Fitting a minibinder to a NusB-family helical surface

How does a small protein grip a surface where oily aromatic rings lie beside charged side chains? It must cover the rings without stranding the charges away from water or a partner. That is the problem posed by this NusB/RsmB/TIM44 domain-containing protein from Pseudomonadota. Every structure and outcome here comes from computation, with no affinity ever measured.

The target sequence is: MINQYKGKNNPRVIVIQKLYGKFFNKDEIITFPKHRFKKFIKDIVNGTIERDDIINQEIKNHLNSDVNLKNLDKVFQVIIKSAIFEFLYKPKTSVKIIIKEYLNASNFFIEEAQTKYLNALLDKISKKLRNSNE

The starting binder, 92 residues long, is: QEKEEEEKIKKIAEEIYKEFLENPGKGNFSELFELFLEKVKNEKRRRKKKRKYEKRYNLFEETAGKMKKEDFLEEAINFLSFILKLLKKEKQ

Computed backbone of the complex, before any changes:
């Protein structure tokens, strides 16, 4: 069986799921399923949690005038935070790949109009965060 | 029309919360969605809708027991809104 859905086998789907759960229970120890990209998933999940203060500051500095993130769906917030972690701490992964992978993963969790909005926000924040690496 | 749909979604979310309190882990949302999926004749589209439903449902359901009532109702509304748009897209 060949599944044509976008986001299939995208490890960022699991990243989003784990961060969403952690949002509602900060004391829970996160478990990770058996997966080909388990180390990658753990790195992004744990890194996003550990760097939450820095990520929130970047949102405040660069997105607050455009959107109040706290008024958005919690899964939308999680996706943005995880993407910001990758922009900041995964310089070997290109902006285009990060955005593409999060848009593909987001199709499972948010509807199409919100995905277009997500694209615009990720594009904007990436230009702020990756210009310091040029 | 949007107001009427929004009020229905909120009412359904309240009923979901009451059932969740009485019978944790015994929700039957997947059964209702499967019944709707049987009407989608194109197998590729049916599998695509099923996978999206399963991922979004699991996101909500796996965490629901950890949520305060206000968070639960908000997230249930978000889940229901997603499902309704997924189903309306079939008519196009």
């Amino acid at each position: 069986m060949i599944n044509q859905y976008k986001g299939k086998n995208n490890p960022r789907v699991i990243v989003i799921q784990k961060l969403y759960g952690k949002f509602f229970n900060k004391d829970e120890i996160i478990t990770f399923p058996k997966h080909r990209f388990k180390k990658f998933i753990k790195d992004i999940v744990n890194g996003t949690i550990e760097r939450d203060d820095i990520i929130n500051q970047e949102i405040k500095n660069h997105l607050n005038s455009d959107v109040n993130l706290k008024n958005l769906d919690k899964v939308f917030q999680v996706i943005i935070k995880s993407a910001i972690f990758e922009f900041l701490y995964k310089p070997k992964t290109s902006v285009k790949i990060i955005i593409k992978e999060y848009l593909n993963a987001s199709n499972f969790f948010i509807e199409e109009a919100q995905t277009k909005y997500l694209n615009a926000l990720l594009d904007k924040i990436s230009k702020k965060l990756r210009n310091s690496n040029e | 029309q949007e107001k009427e749909e929004e009020e229905k979604i909120k009412k359904i979310a309240e009923e979901i919360y009451k059932e969740f309190l009485e019978n944790p882990g015994k929700g039957n949302f997947s059964e209702l969605f499967e019944l709707f999926l049987e009407k989608v004749k194109n197998e590729k589209r049916r599998r695509k809708k099923k996978r999206k439903y399963e991922k979004r449902y699991n996101l909500f359901e796996e965490t629901a027991g950890k949520m305060k009532k206000e968070d639960f109702l908000e997230e249930a509304i978000n889940f229901l809104s997603f499902i309704l748009k997924l189903l309306k897209k079939e008519k196009q």

The binder's third and fourth helices face the target's Tyr20, Phe24, Phe108 and Phe109, with target Glu28, Asp73 and Lys74 nearby. Substitutions are always in the binder, and each mutant is compared with the template, the best design so far.

What happens if we change Lys52 to Gln, Lys55 to Glu and Glu75 to Asp together? Lys52 grazes target Asn107 and Phe108, Lys55 rests on target Val13 and Phe108, and Glu75 hydrogen-bonds to target Tyr20 while touching Phe24 and Lys74. Predicted binding is much weaker, and the mutant cannot be placed reliably. Reversing a charge or shortening an acid could each hurt, but we cannot separate them.

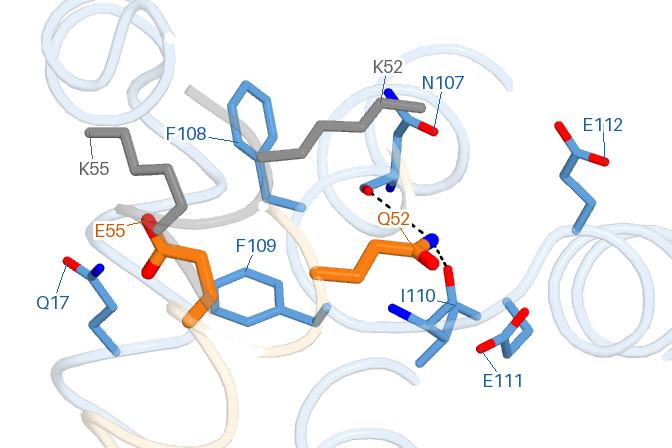
Lys55 to Glu and Lys52 to Gln near target Asn107, Phe108 and Phe109, with old side chains gray, new ones orange and target residues blue. Only one of the repeated predictions is pictured each time, with dashes for its possible hydrogen bonds; only those that persist from model to model count as bonds in the text.

What about Arg47 to Leu, in the third helix, where the arginine has no lasting contact with the target? Predicted binding barely changes. Leucine finds no partner either, and the template stays.

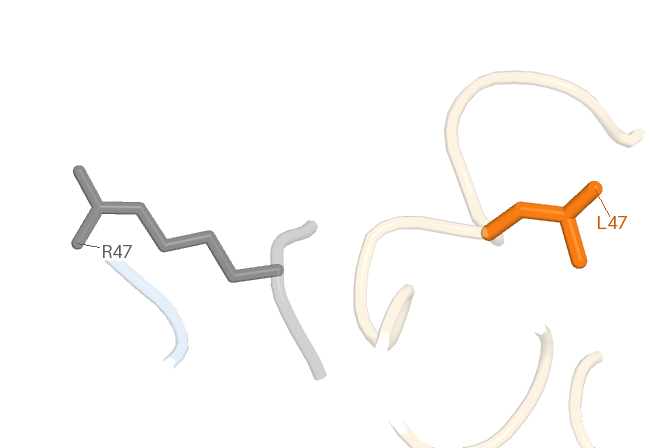
Arg47 to Leu, the old binder overlaid on the new pose, with no target residue close enough to show.

Suppose we change only Glu75 to Leu, at the fourth-helix position that meets target Tyr20, Phe24 and Lys74? The mutant has weaker predicted binding and no dependable pose. Leucine could lie against the rings, but it can neither accept the tyrosine's hydrogen bond nor balance the lysine's charge, which is probably the cost.

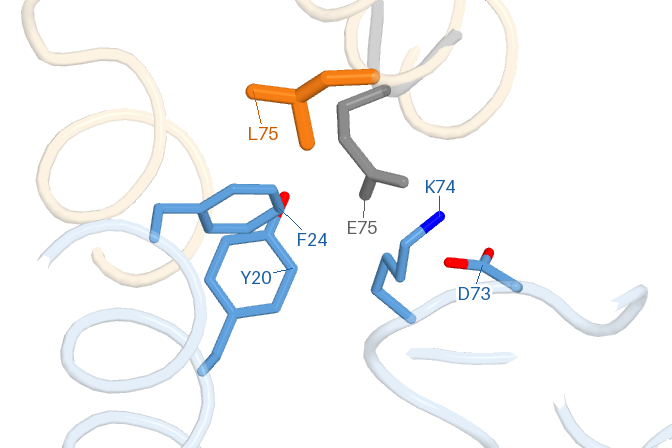
Glu75 to Leu, overlaid on the earlier pose beside target Tyr20, Phe24 and Lys74.

Further along that helix, Phe82 lies against target Phe108, Phe109 and Ile110. What does Phe82 to Val do? It weakens predicted binding and leaves the docking uncertain. Valine is hydrophobic too, but likely too short to cover this patch.

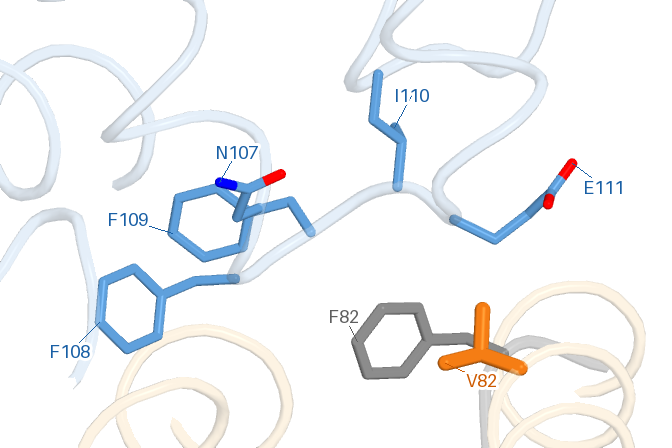
Phe82 to Val, overlaid on the earlier pose beside target Phe108, Phe109 and Ile110.

How about Leu59 to Tyr, where the third helix nestles among target Gln17, Tyr20, Val75 and Phe109? Predicted binding becomes much weaker, with no trustworthy arrangement of the two chains. A space that suits leucine may have no room for a rigid ring and its hydroxyl.

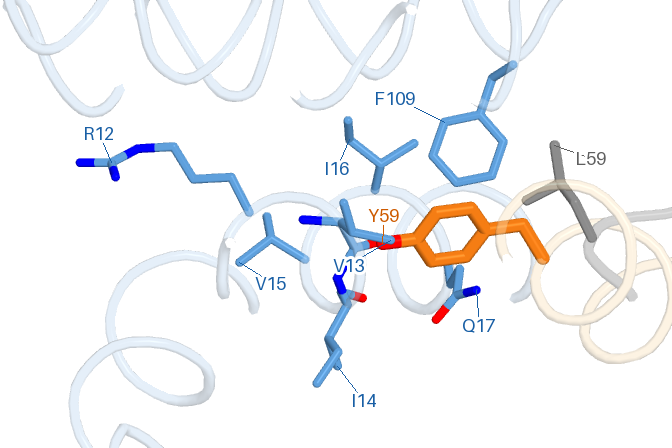
Leu59 to Tyr, overlaid on the earlier pose near target Val13, Gln17 and Phe109.

And Phe82 to Thr, again replacing the ring that meets target Phe108, Phe109 and Ile110? Here predicted binding is far weaker and no clear pose emerges. Threonine is about as small as valine and adds a polar group, presumably a poorer match still for an oily surface.

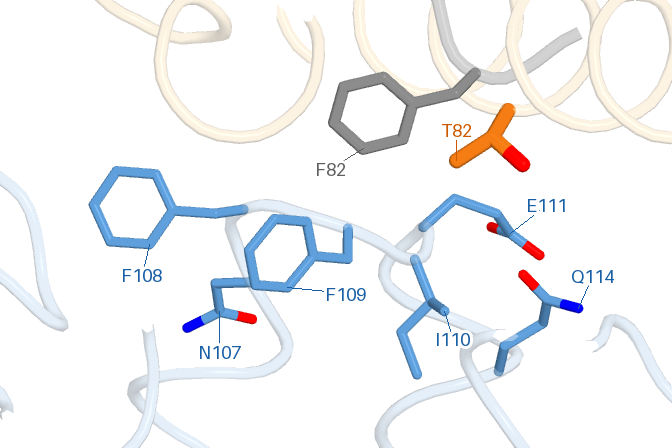
Phe82 to Thr, overlaid on the earlier pose beside target Phe108, Phe109 and Ile110.

What follows from Lys44 to Thr, Arg45 to Ile and Glu75 to Phe? The first two sit in a loop without steady target contacts, while Glu75 holds its hydrogen bond to target Tyr20. Much weaker predicted binding follows, and the complex is unresolved. Losing the acid is the natural suspect, given the leucine result, though the loop substitutions may contribute.

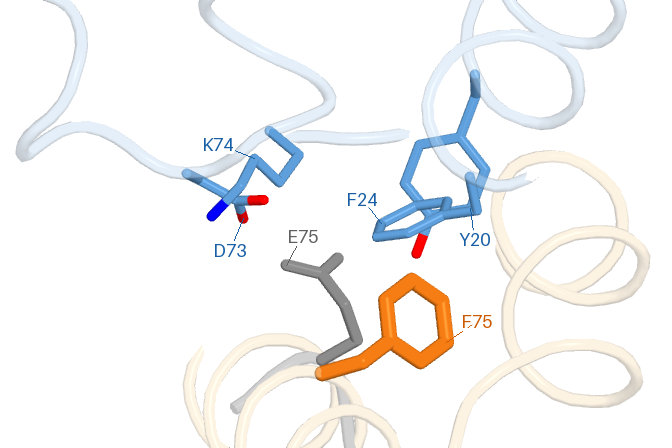
Glu75 to Phe, overlaid on the earlier pose beside target Tyr20, Phe24 and Lys74.

What do you expect of Phe33 to Lys, in the second helix, where the ring makes no steady target contact? Predicted binding is much stronger, and this mutant becomes the template. Lys33 does not engage the target either, and binder Lys55 loses touch with target Val13, so the contacts do not explain the gain. Perhaps the binder's own fold is affected.

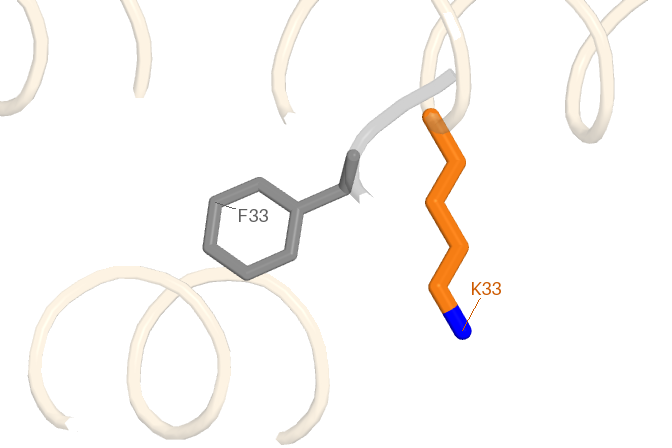
Phe33 to Lys, with no target residue close enough to show.

Now take Asn78 to Tyr, in the fourth helix, where the asparagine rests against target Asp73. Which way does it go? Toward weaker predicted binding, so Asn78 stays. Yet the tyrosine still touches Asp73 and hydrogen-bonds to the backbone of target Asn71, while binder Phe82 reaches target Glu111. These additions do not explain the loss, and they warn us against judging by contacts alone.

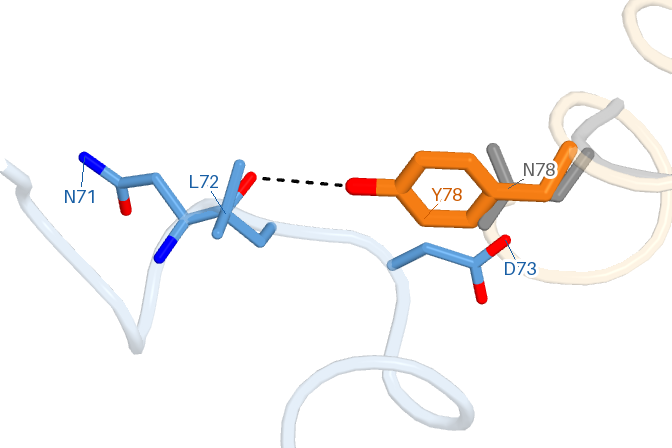
Asn78 to Tyr beside target Asn71, Leu72 and Asp73.

What of Lys55 to Ile, in the third helix, where the lysine now leans on target Phe108 alone? Predicted binding strengthens, and we carry Ile55 forward. It touches target Gly7, Lys8, Phe108 and Phe109, and binder Lys52 settles against Phe108. A compact hydrocarbon probably covers these rings better than a flexible, charged chain.

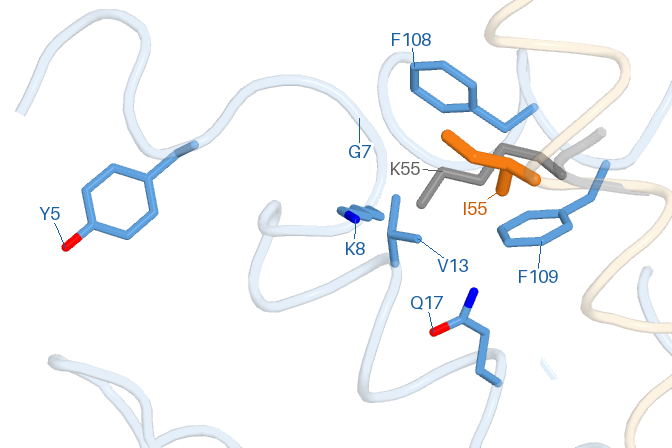
Lys55 to Ile among target Gly7, Lys8, Phe108 and Phe109.

How do Arg51 to Glu, Thr63 to Asn and Lys89 to Glu fare together? Arg51 touches target Phe108, Thr63 touches target Tyr20 and Phe24, and Lys89 forms a salt bridge with target Glu112. The mutant shows stronger predicted binding and becomes the template. Glu51 and Asn63 keep the same partners, while Glu89 sits near the like charge of Glu112. Elsewhere, binder Asp71 and Glu75 gain salt bridges to target Lys74. Those may outweigh the repulsion, but no single substitution can claim the credit.

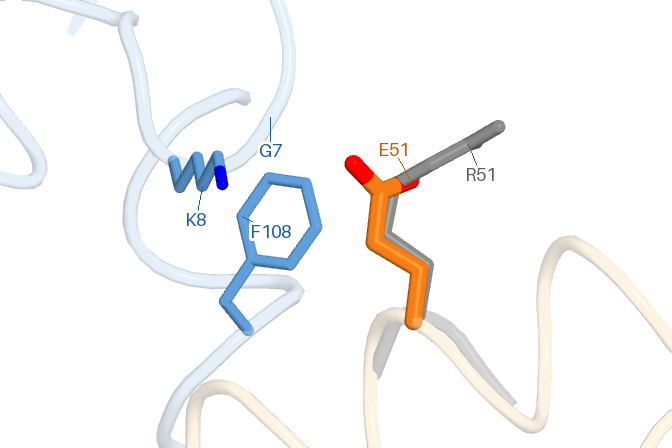
Arg51 to Glu near target Gly7, Lys8 and Phe108.

Does anything follow from Arg46 to Lys, at a third-helix position with no regular target partner? Predicted binding is essentially unchanged, and we keep the template. The charge is the same, and lysine also stays off the target.

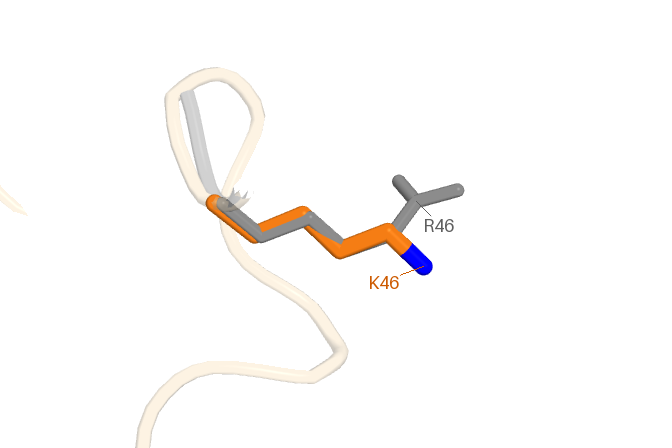
Arg46 to Lys, with no target residue close enough to show.

What if we combine Leu59 to Met, Lys66 to Ile and Glu75 to Tyr? Leu59 sits among target Gln17, Tyr20, Val75 and Phe109, Lys66 pairs with target Glu28, and Glu75 bonds to target Tyr20 and Lys74. The result is far weaker predicted binding. Met59 keeps leucine's neighbors, but Ile66 merely touches target Asn25, and Tyr75 lies on Tyr20 and Phe24 without the acid's bonds. Binder Asn63 and Phe82 also lose aromatic contacts, although Ile55 gains target Val13 and Arg56 pairs with target Asp73. The lost polar bonds are plausible causes, but the blame cannot be divided.

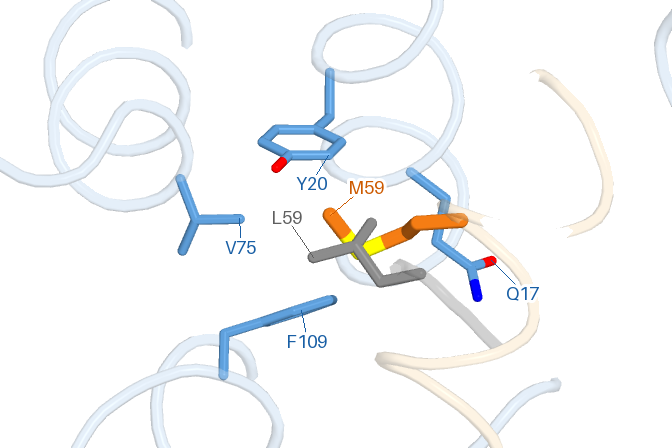
Leu59 to Met among target Gln17, Tyr20, Val75 and Phe109.

Consider Lys52 to Arg, where the lysine lies against target Phe108. What changes? In predicted binding, very little, so the template stands. Arginine keeps that contact and adds a hydrogen bond to the backbone of target Asn107, while binder Phe82 reaches target Glu111. The new bond may simply replace one to water.

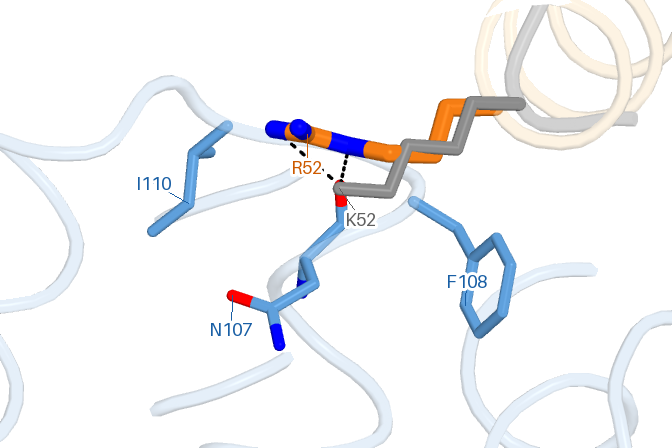
Lys52 to Arg beside target Asn107, Phe108 and Ile110.

How does Asn63 to Ile turn out, where the third helix meets target Tyr20 and Phe24? Predicted binding is far weaker. Isoleucine touches both rings and target Gly21, but binder Asp71 loses its salt bridge to target Lys74. Since threonine and asparagine both serve here, a bulkier, wholly nonpolar side chain may shift the way the helices sit.

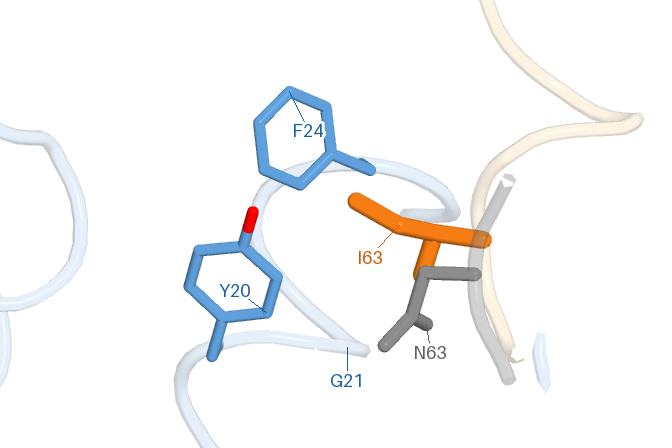
Asn63 to Ile against target Tyr20, Gly21 and Phe24.

What about Phe82 to Leu, on the patch formed by target Phe108, Phe109 and Ile110? This gives much weaker predicted binding. Leucine touches target Ile110 and Glu111 but neither ring. Taken with valine and threonine, it suggests that the position needs phenylalanine's reach and flat face.

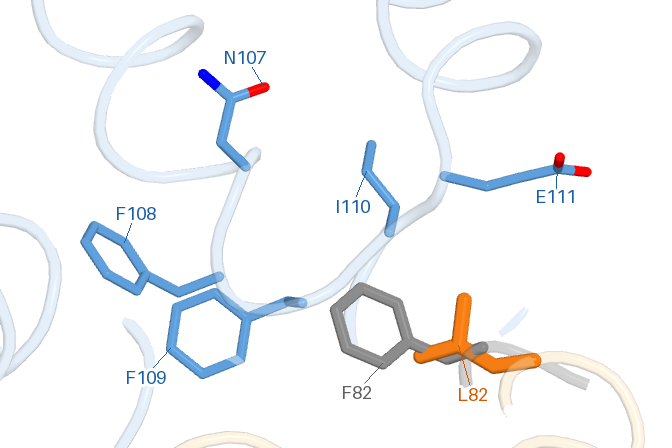
Phe82 to Leu near target Phe108, Phe109, Ile110 and Glu111.

And Ile16 to Val, in the first helix, with no steady hold on the target? Predicted binding comes out stronger, and Val16 joins the template. Valine makes no target contact either, so the interface offers no explanation; the binder's internal packing may have shifted.

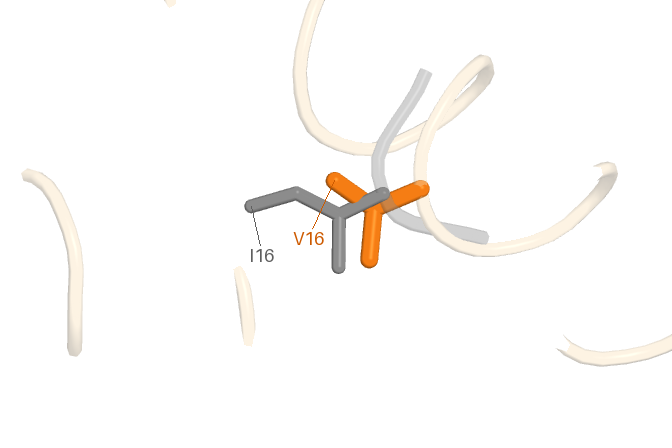
Ile16 to Val, with no target residue close enough to show.

Met67, in the loop between the third and fourth helices, touches target Phe24. What does Met67 to Tyr bring? Weaker predicted binding. The tyrosine touches Phe24 and hydrogen-bonds to target Tyr20, but binder Asn63 leaves Phe24, and binder Asp71 and Glu75 lose their salt bridges to target Lys74. The ring seems to gain its contacts at its neighbors' expense.

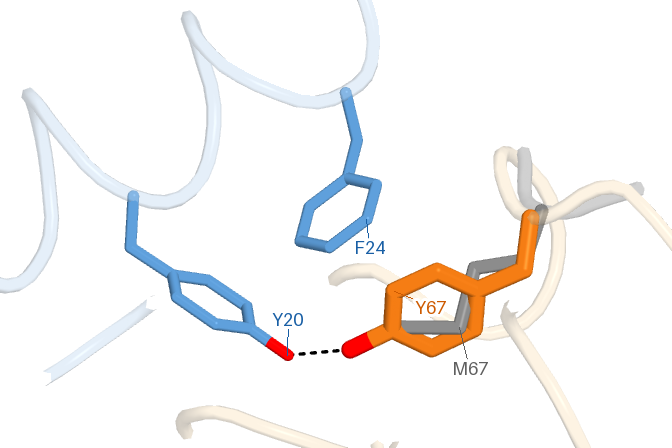
Met67 to Tyr beside target Tyr20 and Phe24.

What does Glu75 to Tyr do alone, replacing the acid that hydrogen-bonds to target Tyr20 and pairs with Lys74? Predicted binding is much weaker, and no reliable pose is found. This substitution could therefore account for much of the earlier loss alongside Met59 and Ile66. A hydroxyl apparently cannot stand in for a well-placed carboxylate.

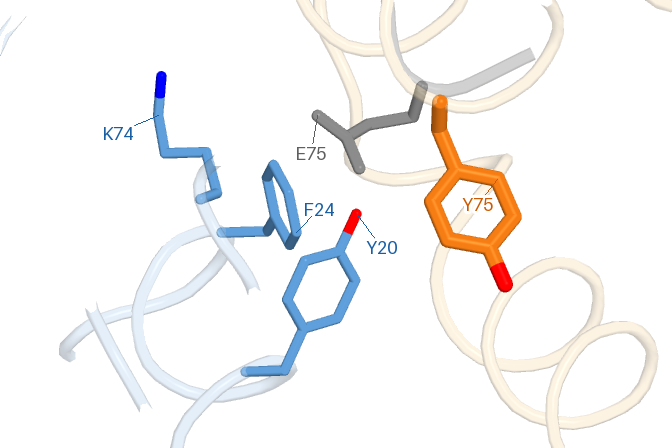
Glu75 to Tyr, overlaid on the earlier pose beside target Tyr20, Phe24 and Lys74.

The best design carries Ile16 to Val, Phe33 to Lys, Arg51 to Glu, Lys55 to Ile, Thr63 to Asn and Lys89 to Glu. Its interface is modelled with confidence, and its predicted binding is far stronger than the starting binder's.

Its sequence is: QEKEEEEKIKKIAEEVYKEFLENPGKGNFSELKELFLEKVKNEKRRRKKKEKYEIRYNLFEENAGKMKKEDFLEEAINFLSFILKLLKEEKQ

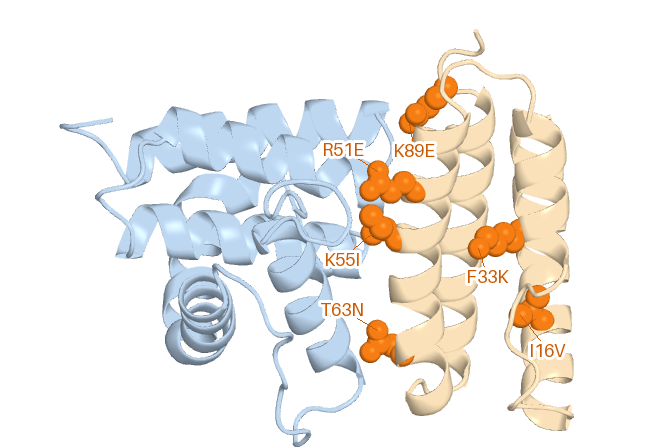
The final complex, with the target pale blue, the binder pale orange and the substituted side chains as orange spheres.

So what does this target want? Around its Phe108 and Phe109, the predictions favor close hydrophobic cover from the binder: isoleucine at 55, leucine at 59 and phenylalanine at 82. Around its Tyr20, Phe24 and Lys74, they favor glutamate at 75, whose length and charge appear to serve both tyrosine and lysine, with a small polar residue at 63 and methionine at 67. Binder Asp71 and Glu74 also pair with target Lys74, Lys66 pairs with target Glu28, and Arg56 hydrogen-bonds to the backbone of target Phe109, though none of these is tested alone.

The predictions argue against replacing Glu75, shrinking Phe82, putting isoleucine at 63, or putting tyrosine at 59, 67 or 78. They also favor Lys33 and Val16, away from the interface, so the body of the binder deserves attention along with its contacts.